The starting design was an antibody Fv directed at Ragulator complex protein LAMTOR5. Every structure and every effect on binding described here was computed, and none was measured.

Target: METTLEQHLEDTMKNPSIVGVLCTDSQGLNLGCRGTLSDEHAGVISVLAQQAAKLTSDPTDIPVVCLESDSGNVMIQKHDGITVAVHKMAS

Starting design: VH: EVQLVQSGAEVKKPGSSVKVSCKASGYSFTRTFHHWVRQAPGQSLEWIGYIFPRKDAIDYNQKFKNRATLTVDNPTNTAYMELSSLRSEDTAFYYCVNPGPRHHYWGQGTLVTVSS VL: DIQLTQSPSTLSASVGDRVTITCRASESLSEFGKNYLTWFQQKPGKAPKLLMYAADQLGSGVPSRFSGSGSGTEFTLTISSLQPDDFATYYCQQDYDAKWSFGQGTKVEVK

Backbone model:
Amino acid sequence: METTLEQHLEDTMKNPSIVGVLCTDSQGLNLGCRGTLSDEHAGVISVLAQQAAKLTSDPTDIPVVCLESDSGNVMIQKHDGITVAVHKMAS
Amino acid sequence: EVQLVQSGAEVKKPGSSVKVSCKASGYSFTRTFHHWVRQAPGQSLEWIGYIFPRKDAIDYNQKFKNRATLTVDNPTNTAYMELSSLRSEDTAFYYCVNPGPRHHYWGQGTLVTVSS
Amino acid sequence: DIQLTQSPSTLSASVGDRVTITCRASESLSEFGKNYLTWFQQKPGKAPKLLMYAADQLGSGVPSRFSGSGSGTEFTLTISSLQPDDFATYYCQQDYDAKWSFGQGTKVEVK
């Protein structure tokens, strides 16, 4: 078990506005999650990040995918082969 | 549609306490931050604190930390703000405020007047 | 705790003027490409009205003469051509942190 990743997930969840967090690798494998984001979301989140990257003309310009709803925002970004999703409530 | 309905105006004596209620409808009460903000006549907006039932999170502006108490009653979708040891400078409109993704929902305001 | 400082505190202007109000934050309000700064308009005897959210997005029913810009720690509200209805007090507010902060307000008054 990677104590560094688990600690980062716990630290992220200490923000009262954050109700879920998930990290996935480039293959969509769940590396760790907390709260409203769970194992069942890993594949979809990875696919969303991958498909969004196809919409930019500059491969070094990594987009942020933001899903806005009445249940808050899910913000997804790929960084260094890791995709991070954060579910943040309006606070 | 989101609606916040506050209790009516109060007239209080110095040294007493006031408890303002805010009944919410049209959304998930426990998944929403419940903020309290006040404004004395002719003064700036002043944040008092929040309560977030989902995570049992509460926090206060340092100015009010020893006098304000925020609570909720989840079955009735009602948030409460209690302010103790009232002084004349606590005379203000008190608002409950719920943030939304594109809009903040404000109660109608409750005037609390502190006078002898 | 995040401090917000508005400038100017008071601004005298005439109808038709371009008005600019600045809000500075003690810490960055930006994350995941979003800016967590809200602008309110308030007229005497009325509750505050949401004007802008996410620094640059117009609130519902807000005229297009209002615009917002900025990121990180510095944000600007602009009224391109001041109208009589725009004489009011304007507040910035951060919602990056659930511990809200308000700027002290900027009163826009008739010259």
């Amino acid at each position: 078990m990677e104590t560094t990743l688990e600690q980062h997930l716990e630290d992220t969840m200490k923000n009262p506005s954050i109700v879920g967090v998930l990290c996935t690798d480039s293959q969509g494998l769940n590396l760790g999650c907390r709260g409203t984001l769970s194992d069942e979301h890993a594949g979809v989140i990875s696919v969303l990040a991958q498909q969004a990257a196809k919409l930019t003309s500059d491969p070094t310009d990594i987009p942020v995918v933001c899903l806005e709803s009445d249940s808050g925002n899910v913000m997804i970004q790929k960084h260094d082969g890791i995709t991070v999703a954060v579910h943040k409530m309006a606070s | 549609e989101v609606q916040l309905v506050q209790s009516g105006a109060e007239v209080k004596k110095p040294g007493s306490s006031v408890k303002v209620s805010c009944k919410a409808s049209g959304y998930s009460f426990t998944r929403t931050f419940h903020h309290w903000v006040r404004q004395a006549p002719g003064q700036s907006l002043e944040w008092i604190g929040y309560i977030f039932p989902r995570k049992d999170a509460i926090d206060y502006n340092q100015k009010f930390k020893n006098r304000a108490t925020l609570t909720v009653d989840n079955p009735t979708n009602t948030a409460y703000m209690e302010l103790s040891s009232l002084r004349s400078e606590d005379t203000a409109f008190y608002y409950c405020v719920n943030p939304g993704p594109r809009h903040h929902y404000w109660g109608q305001g409750t005037l609390v007047t502190v006078s002898s | 705790d995040i401090q917000l400082t508005q400038s100017p505190s008071t601004l005298s202007a005439s109808v038709g003027d371009r008005v600019t109000i600045t809000c500075r934050a003690s810490e960055s309000l930006s994350e995941f490409g979003k800016n967590y700064l809200t602008w309110f308009q308030q007229k005497p005897g009325k509750a505050p009205k949401l004007l802008m959210y996410a620094a640059d997005q117009l609130g519902s029913g807000v005229p297009s003469r209002f615009s917002g810009s900025g990121s990180g720690t510095e944000f600007t509200l602009t009224i391109s051509s001041l109208q009589p209805d725009d004489f009011a007090t304007y507040y910035c507010q951060q919602d990056y942190d659930a511990k809200w902060s308000f700027g002290q307000g900027t009163k826009v008054e008739v010259k």

Binder residues are marked HC (heavy chain) or LC (light chain), and numbering runs sequentially along each chain, without an antibody numbering scheme. Residues with no prefix belong to the target.

The Fv closed around the target's C-terminal tail and a neighbouring loop. HC H35 and LC W100 hydrogen-bonded to the backbone of the last residue, S91, while HC P99 lay against A90 and S91. HC F33 touched both S91 and the loop residues P16 and S17. HC Y50, HC F52 and HC K55 also rested on P16, and HC K55 bonded to the backbone of M13, N15 and I18.

On the target's strands, LC F32 covered V64, M75, Q77 and V86. HC R102 and LC K34 formed salt bridges with E68, and K88 met the ring of LC Y36 and the backbone of LC Y96.

## Design 1

HC F33->L / LC D97->F / LC A98->S ranked far worse than the starting design. No reliable pose emerged, so the new contacts are unknown.

In CDR-H1, HC F33 had spanned P16, S17 and S91, whereas the two CDR-L3 residues had only grazed the target. Leucine is hydrophobic but lacks the flat face that suits packing against proline. Losing the ring was a plausible cause, although the light-chain mutations could also have disturbed their loop.

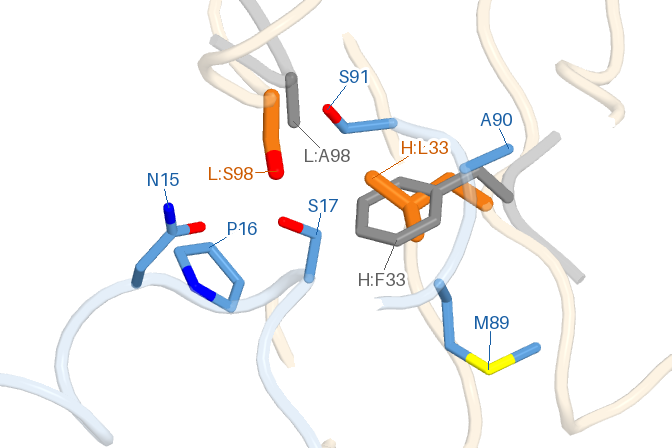
HC F33->L and LC A98->S near target P16, S17 and S91, with old side chains in gray, new ones in orange and target residues in blue. The close-ups each come from a single predicted structure, whose polar contacts are dashed; the discussion ignores those that don't recur across predictions.

## Design 2

HC F33->T / HC P99->R / LC Y96->L was predicted to be severely damaging, and the Fv could not be placed with confidence.

Threonine offered much less surface than the ring at HC 33. Arginine put a long, charged side chain where a compact CDR-H3 proline had met A90 and S91. LC Y96 had bonded to K88 through its backbone, which leucine could in principle still do. With all three changed together, the damage could not be assigned to any one.

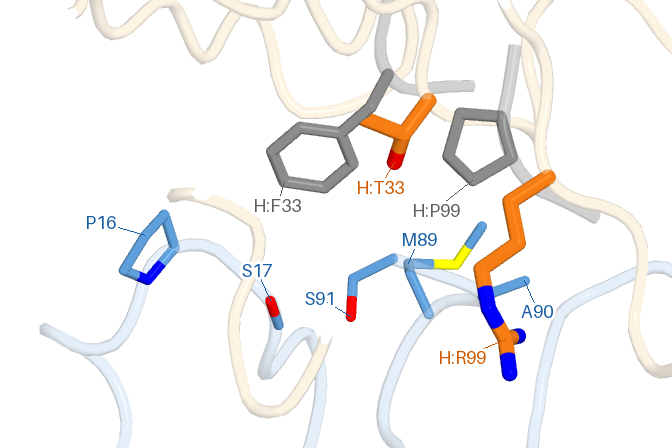
HC F33->T and HC P99->R beside target P16, S17, A90 and S91.

## Design 3

The single mutation HC P99->T ranked worse than the starting design.

Threonine still packed against S91 and replaced the packing on A90 with a hydrogen bond to its backbone. The backbone of LC D95 gained a bond to S91 as well. These added bonds did not translate into a better result. Proline's nonpolar ring, or the restraint it placed on CDR-H3, may have been worth more.

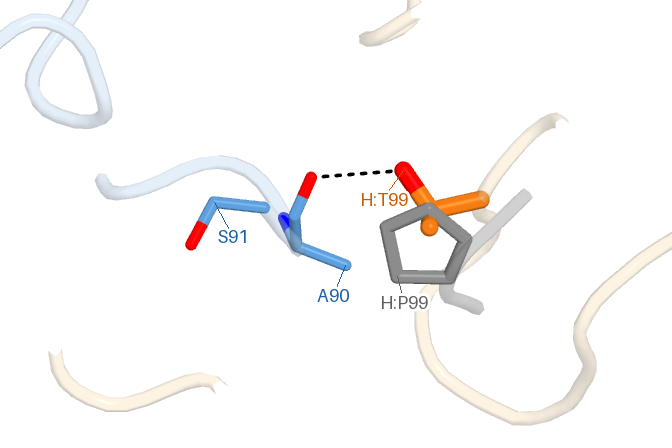
HC P99->T next to target A90 and S91.

## Design 4

On its own, HC F33->V was expected to reduce affinity sharply. It left no dependable model of the complex.

This design isolated a position that had been changed twice in company. Valine is nonpolar but short and branched, and probably could not span the gap between the P16 loop and S91. Leucine and threonine had accompanied equally large losses, which suggested that the site needed the size and shape of the aromatic ring.

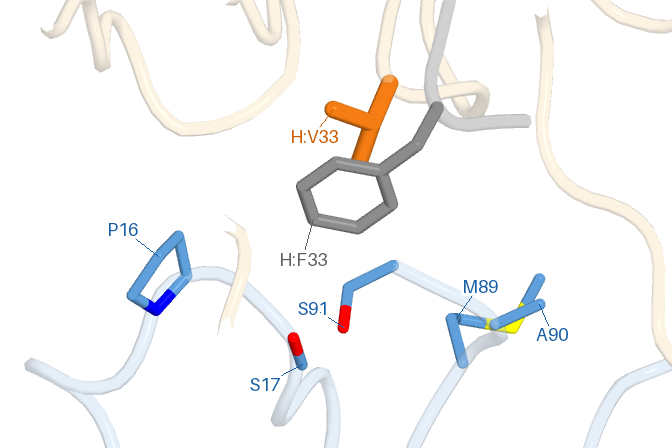
HC F33->V among target P16, S17, M89, A90 and S91.

## Design 5

HC H35->F / HC K55->P / HC G100->E ranked far below the starting design, with no trustworthy pose.

Phenylalanine could not supply the hydrogen bond from HC H35 to S91. In CDR-H2, proline had no amino group to replace the one HC K55 offered to the backbone of M13, N15 and I18. Glutamate added bulk and charge where HC G100 had just brushed A90. Any of these could have contributed.

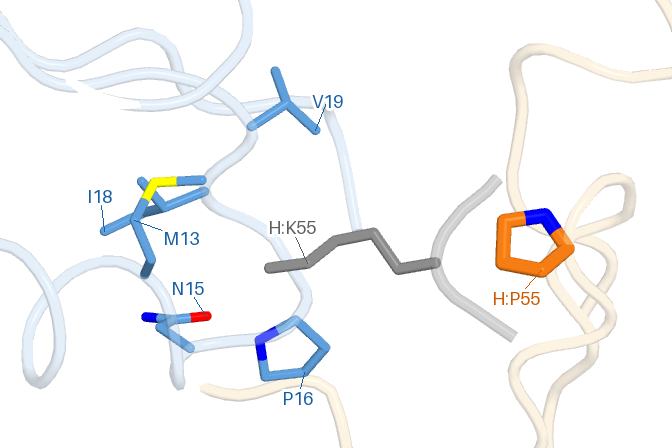
HC K55->P near target M13, N15, P16 and I18, with the variant laid onto the earlier design's pose.

## Design 6

HC A57->I / LC F32->Y / LC Y36->L was predicted to be damaging.

Isoleucine reached P16 more fully than alanine had, but HC K55 stopped packing there. In CDR-L1, the tyrosine at LC 32 kept V64 and M75 and gave up Q77 and V86, perhaps because its hydroxyl suited this largely nonpolar patch poorly. Leucine at LC 36 made only slight contact with K88. LC E31 came to rest against that lysine, and the backbone bond from LC Y96 disappeared. The losses seemed to outweigh the gains, though no mutation could be singled out.

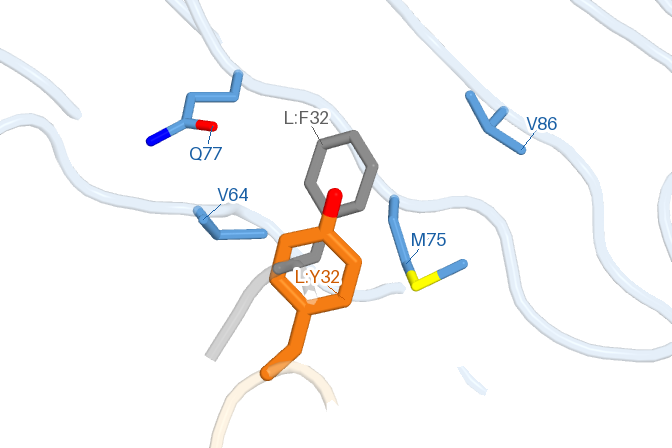
LC F32->Y over target V64, M75, Q77 and V86.

## Design 7

A large drop in affinity was expected for HC K55->L / HC P101->M / LC D95->K. Its position on the target was uncertain.

Leucine could not make the hydrogen bonds of HC K55, and both designs that removed this lysine fared very badly. Neither changed it alone, however. Here methionine also replaced a CDR-H3 proline lying loosely by S69 and A90, and the charge at LC 95, close to S91, was reversed.

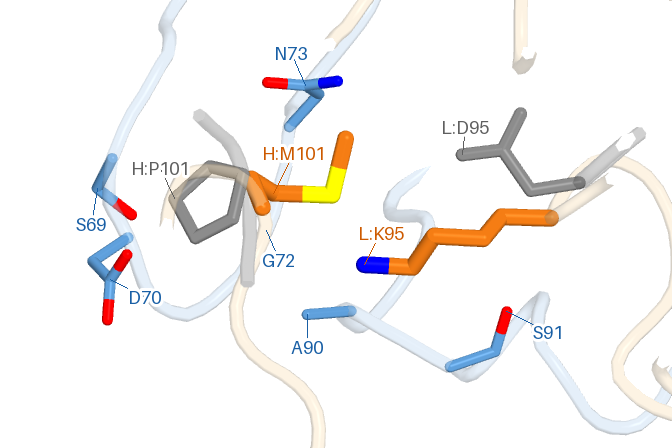
HC P101->M and LC D95->K with target S69, D70, A90 and S91.

## Design 8

HC R31->I was predicted to be tolerated, ranking about level with the starting design.

The arginine had only skimmed S71 and M89, and isoleucine kept a faint contact with M89. Elsewhere, HC R54 lost its packing on V19 at no evident cost. Since a charged side chain could be exchanged for a hydrophobic one, this CDR-H1 position appeared peripheral. The starting design remained the best so far.

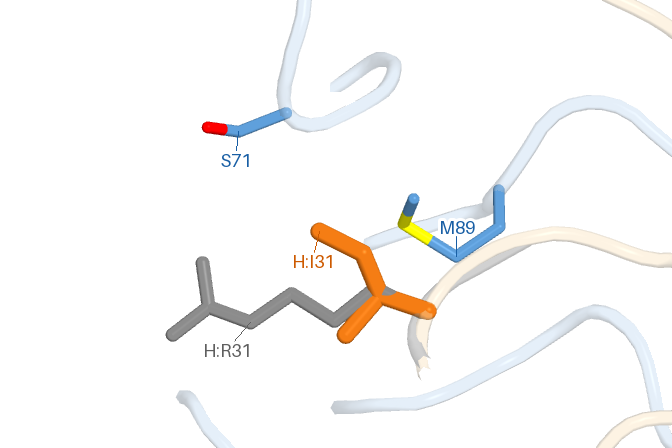
HC R31->I near target S71 and M89.

## Design 9

LC Y36->E left the ranking essentially unchanged and was not carried forward.

The tyrosine had lain against K88. A glutamate might have paired with that lysine, but it made only a glancing contact and no salt bridge. The ring therefore seemed dispensable, which also made its removal a less likely explanation for the loss in design 6.

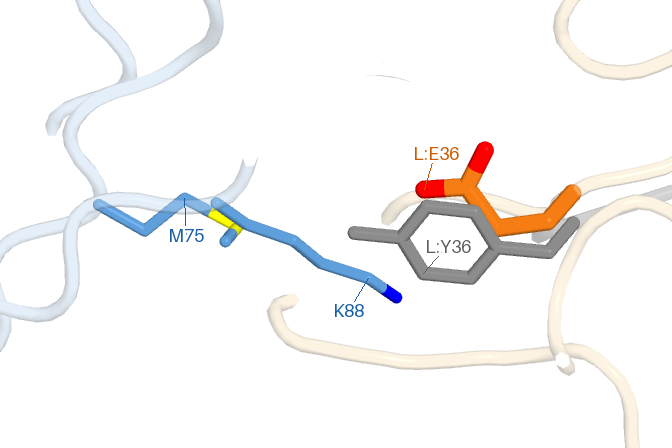
LC Y36->E beside target M75 and K88.

## Design 10

With LC A98->N, the design ranked worse than the starting design.

Alanine had sat lightly by P16, S17 and S91. Asparagine hydrogen-bonded to N15, S17 and S91 and packed against S91, while HC A57 settled onto P16. However, the bond from the LC Y96 backbone to K88 was lost, as in design 6. The larger side chain may have shifted CDR-L3, gaining polar contacts at the expense of a more useful one.

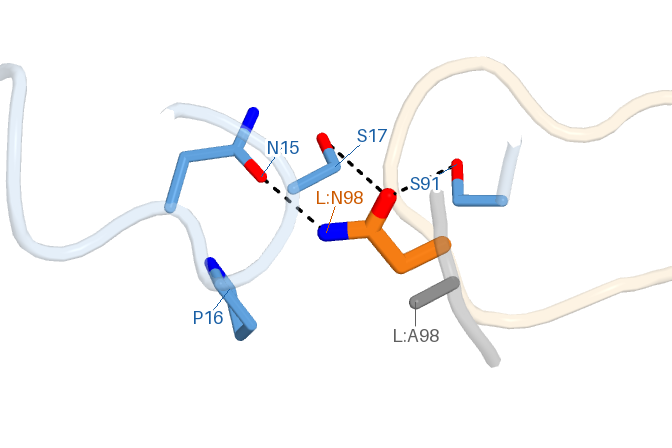
LC A98->N among target N15, P16, S17 and S91.

## Design 11

LC F32->W was expected to enhance affinity, and it became the best design so far.

Tryptophan kept the contacts with V64, M75, Q77 and V86 and extended them to I76 and V84. These strand residues formed a broad, mostly hydrophobic surface, which the larger ring system presumably covered more completely. Tyrosine had covered less of it in design 6, so the extra ring surface seemed to matter more than aromatic character alone. LC W32 was retained in every later design.

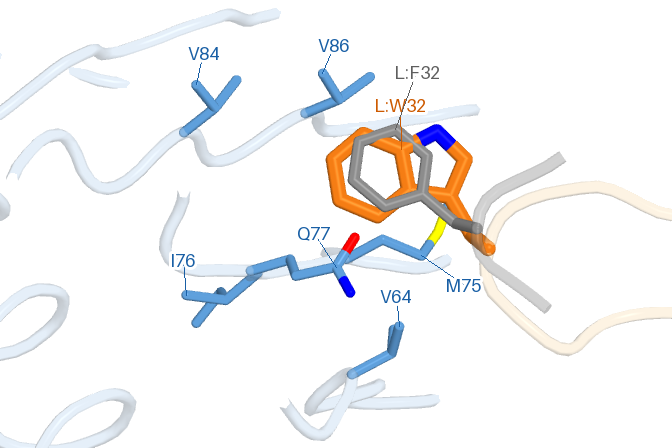
LC F32->W against target V64, M75, I76, Q77, V84 and V86.

## Design 12

HC P101->G ranked about the same as the best design so far and was not kept.

Proline had been in loose contact with S69, D70 and A90, and glycine stayed near A90 only. Neither the lost side chain nor the extra flexibility had a clear effect. Unlike HC P99, this proline appeared to contribute little.

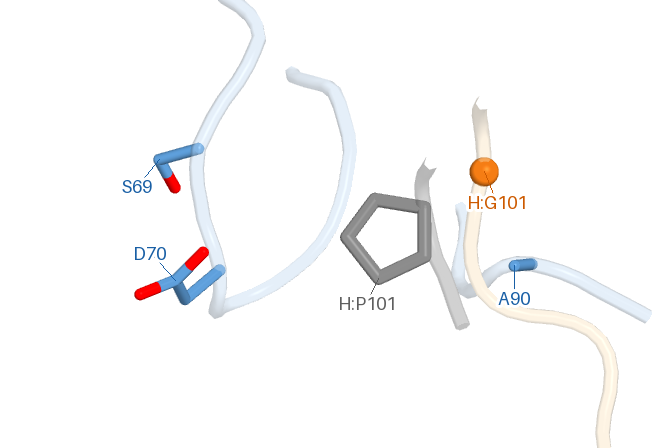
HC P101->G near target S69, D70 and A90.

## Design 13

HC P101->T was predicted to be tolerated, with no clear gain over design 11.

Threonine packed against E68 and D70 and hydrogen-bonded to the backbone of S69, D70 and G72. Its own backbone also bonded to that of D70, while HC R54 lost contact with V19. A small hydroxyl side chain looked well matched to this turn, and the contacts did not explain the flat result. Polar groups give up bonds to water on binding, which may have offset the benefit. Design 11 stayed in place.

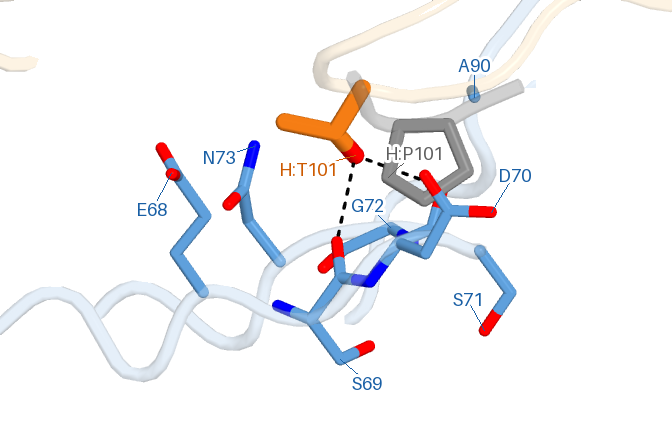
HC P101->T at the target segment containing E68, S69, D70 and G72.

## Design 14

HC H35->Y / HC Y50->W / LC W100->H ranked far worse than the best design so far, and no convincing pose was found.

HC H35 and LC W100 had both bonded to the S91 backbone, and HC Y50 had rested on P16. All three replacements were aromatic, but two were larger and one smaller. They may have crowded the site and misplaced its hydrogen-bonding groups. Their separate effects remained unknown.

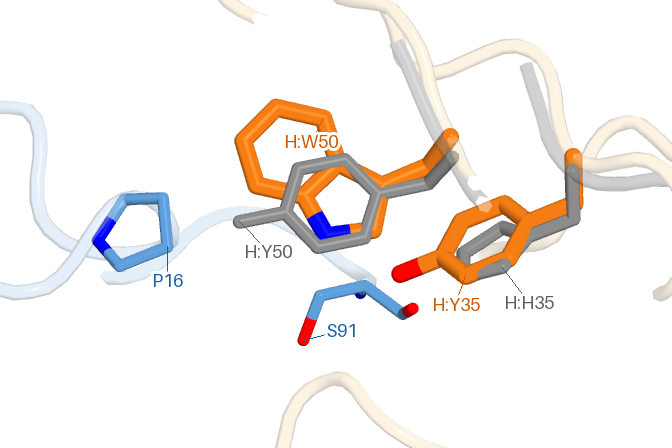
HC Y50->W and HC H35->Y by target P16 and S91, with the variant laid onto the earlier design's pose.

## Design 15

HC G100->T / HC P101->T / LC G33->K was predicted to be advantageous, replacing design 11 as the best design so far.

HC T101 made the same contacts with the turn as in design 13, and HC T100 only grazed D70 and A90. In CDR-L1, a glycine with no steady contact became a lysine that formed a salt bridge with D61, bonded to the I62 backbone and packed against V64. LC K34 lost its packing on C66.

Because HC P101->T alone had been neutral, the lysine was an attractive explanation, its charged tip and nonpolar stem each finding a suitable partner. It was never tested alone, though, and the threonines may have helped together. All three mutations were carried forward.

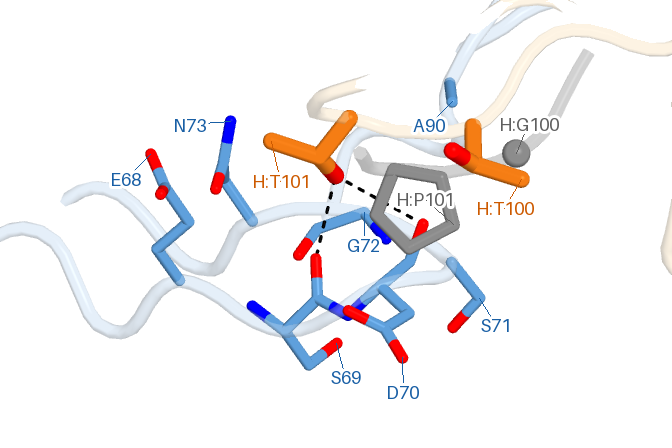
HC P101->T and HC G100->T beside target E68, S69, D70, G72 and A90.

## Design 16

HC R31->E / HC H34->M / HC H104->Y was expected to leave affinity much as it was in design 15, and was not adopted.

Glutamate brushed M89 just as arginine had, supporting the view that charge mattered little at HC 31. HC 34 and HC 104 had no steady target contact before or after mutation. LC K34 regained its packing on C66 without a clear benefit.

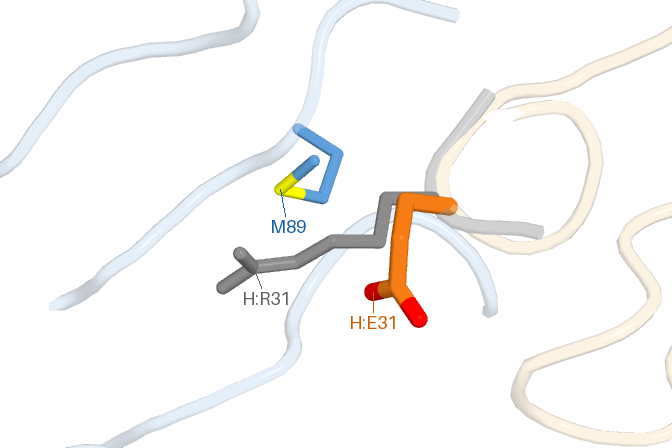
HC R31->E next to target M89.

## The overall best design

Design 15 was the best overall. It carried HC G100->T / HC P101->T / LC F32->W / LC G33->K, ranked better than the starting design and had a confidently predicted interface.

Final design: VH: EVQLVQSGAEVKKPGSSVKVSCKASGYSFTRTFHHWVRQAPGQSLEWIGYIFPRKDAIDYNQKFKNRATLTVDNPTNTAYMELSSLRSEDTAFYYCVNPTTRHHYWGQGTLVTVSS VL: DIQLTQSPSTLSASVGDRVTITCRASESLSEWKKNYLTWFQQKPGKAPKLLMYAADQLGSGVPSRFSGSGSGTEFTLTISSLQPDDFATYYCQQDYDAKWSFGQGTKVEVK

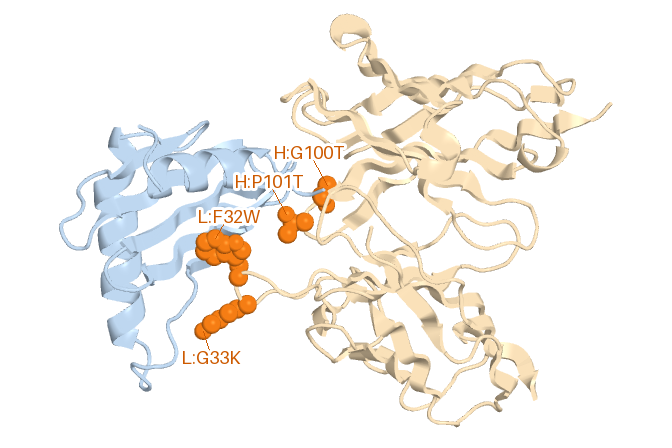
The whole final complex, with the target in pale blue, the binder in pale orange and side chains that differ from the start as orange spheres.

## What the target wants

The predictions favored keeping the original grip on the C-terminal tail and the P16 loop: an aromatic ring at HC 33 and proline at HC 99. They also supported retaining HC H35, LC W100, HC Y50 and HC K55, although these were changed only in combinations.

The clearest gain came from a large aromatic side chain, tryptophan at LC 32, on the hydrophobic strand surface. The best design also met the target's acidic residues with positive charges, placing LC K33 at D61, LC K34 at E68 and HC R102 at E68 and D70. Threonine at HC 101 fitted the adjacent turn but gave no advantage alone, and HC 31 and LC 36 accepted quite different side chains.

The predictions argued against shrinking HC 33, reshaping several residues around S91 at once, and losing the LC Y96 backbone bond to K88. Extra hydrogen bonds near the tail, from threonine at HC 99 or asparagine at LC 98, did not make up for the contacts they displaced.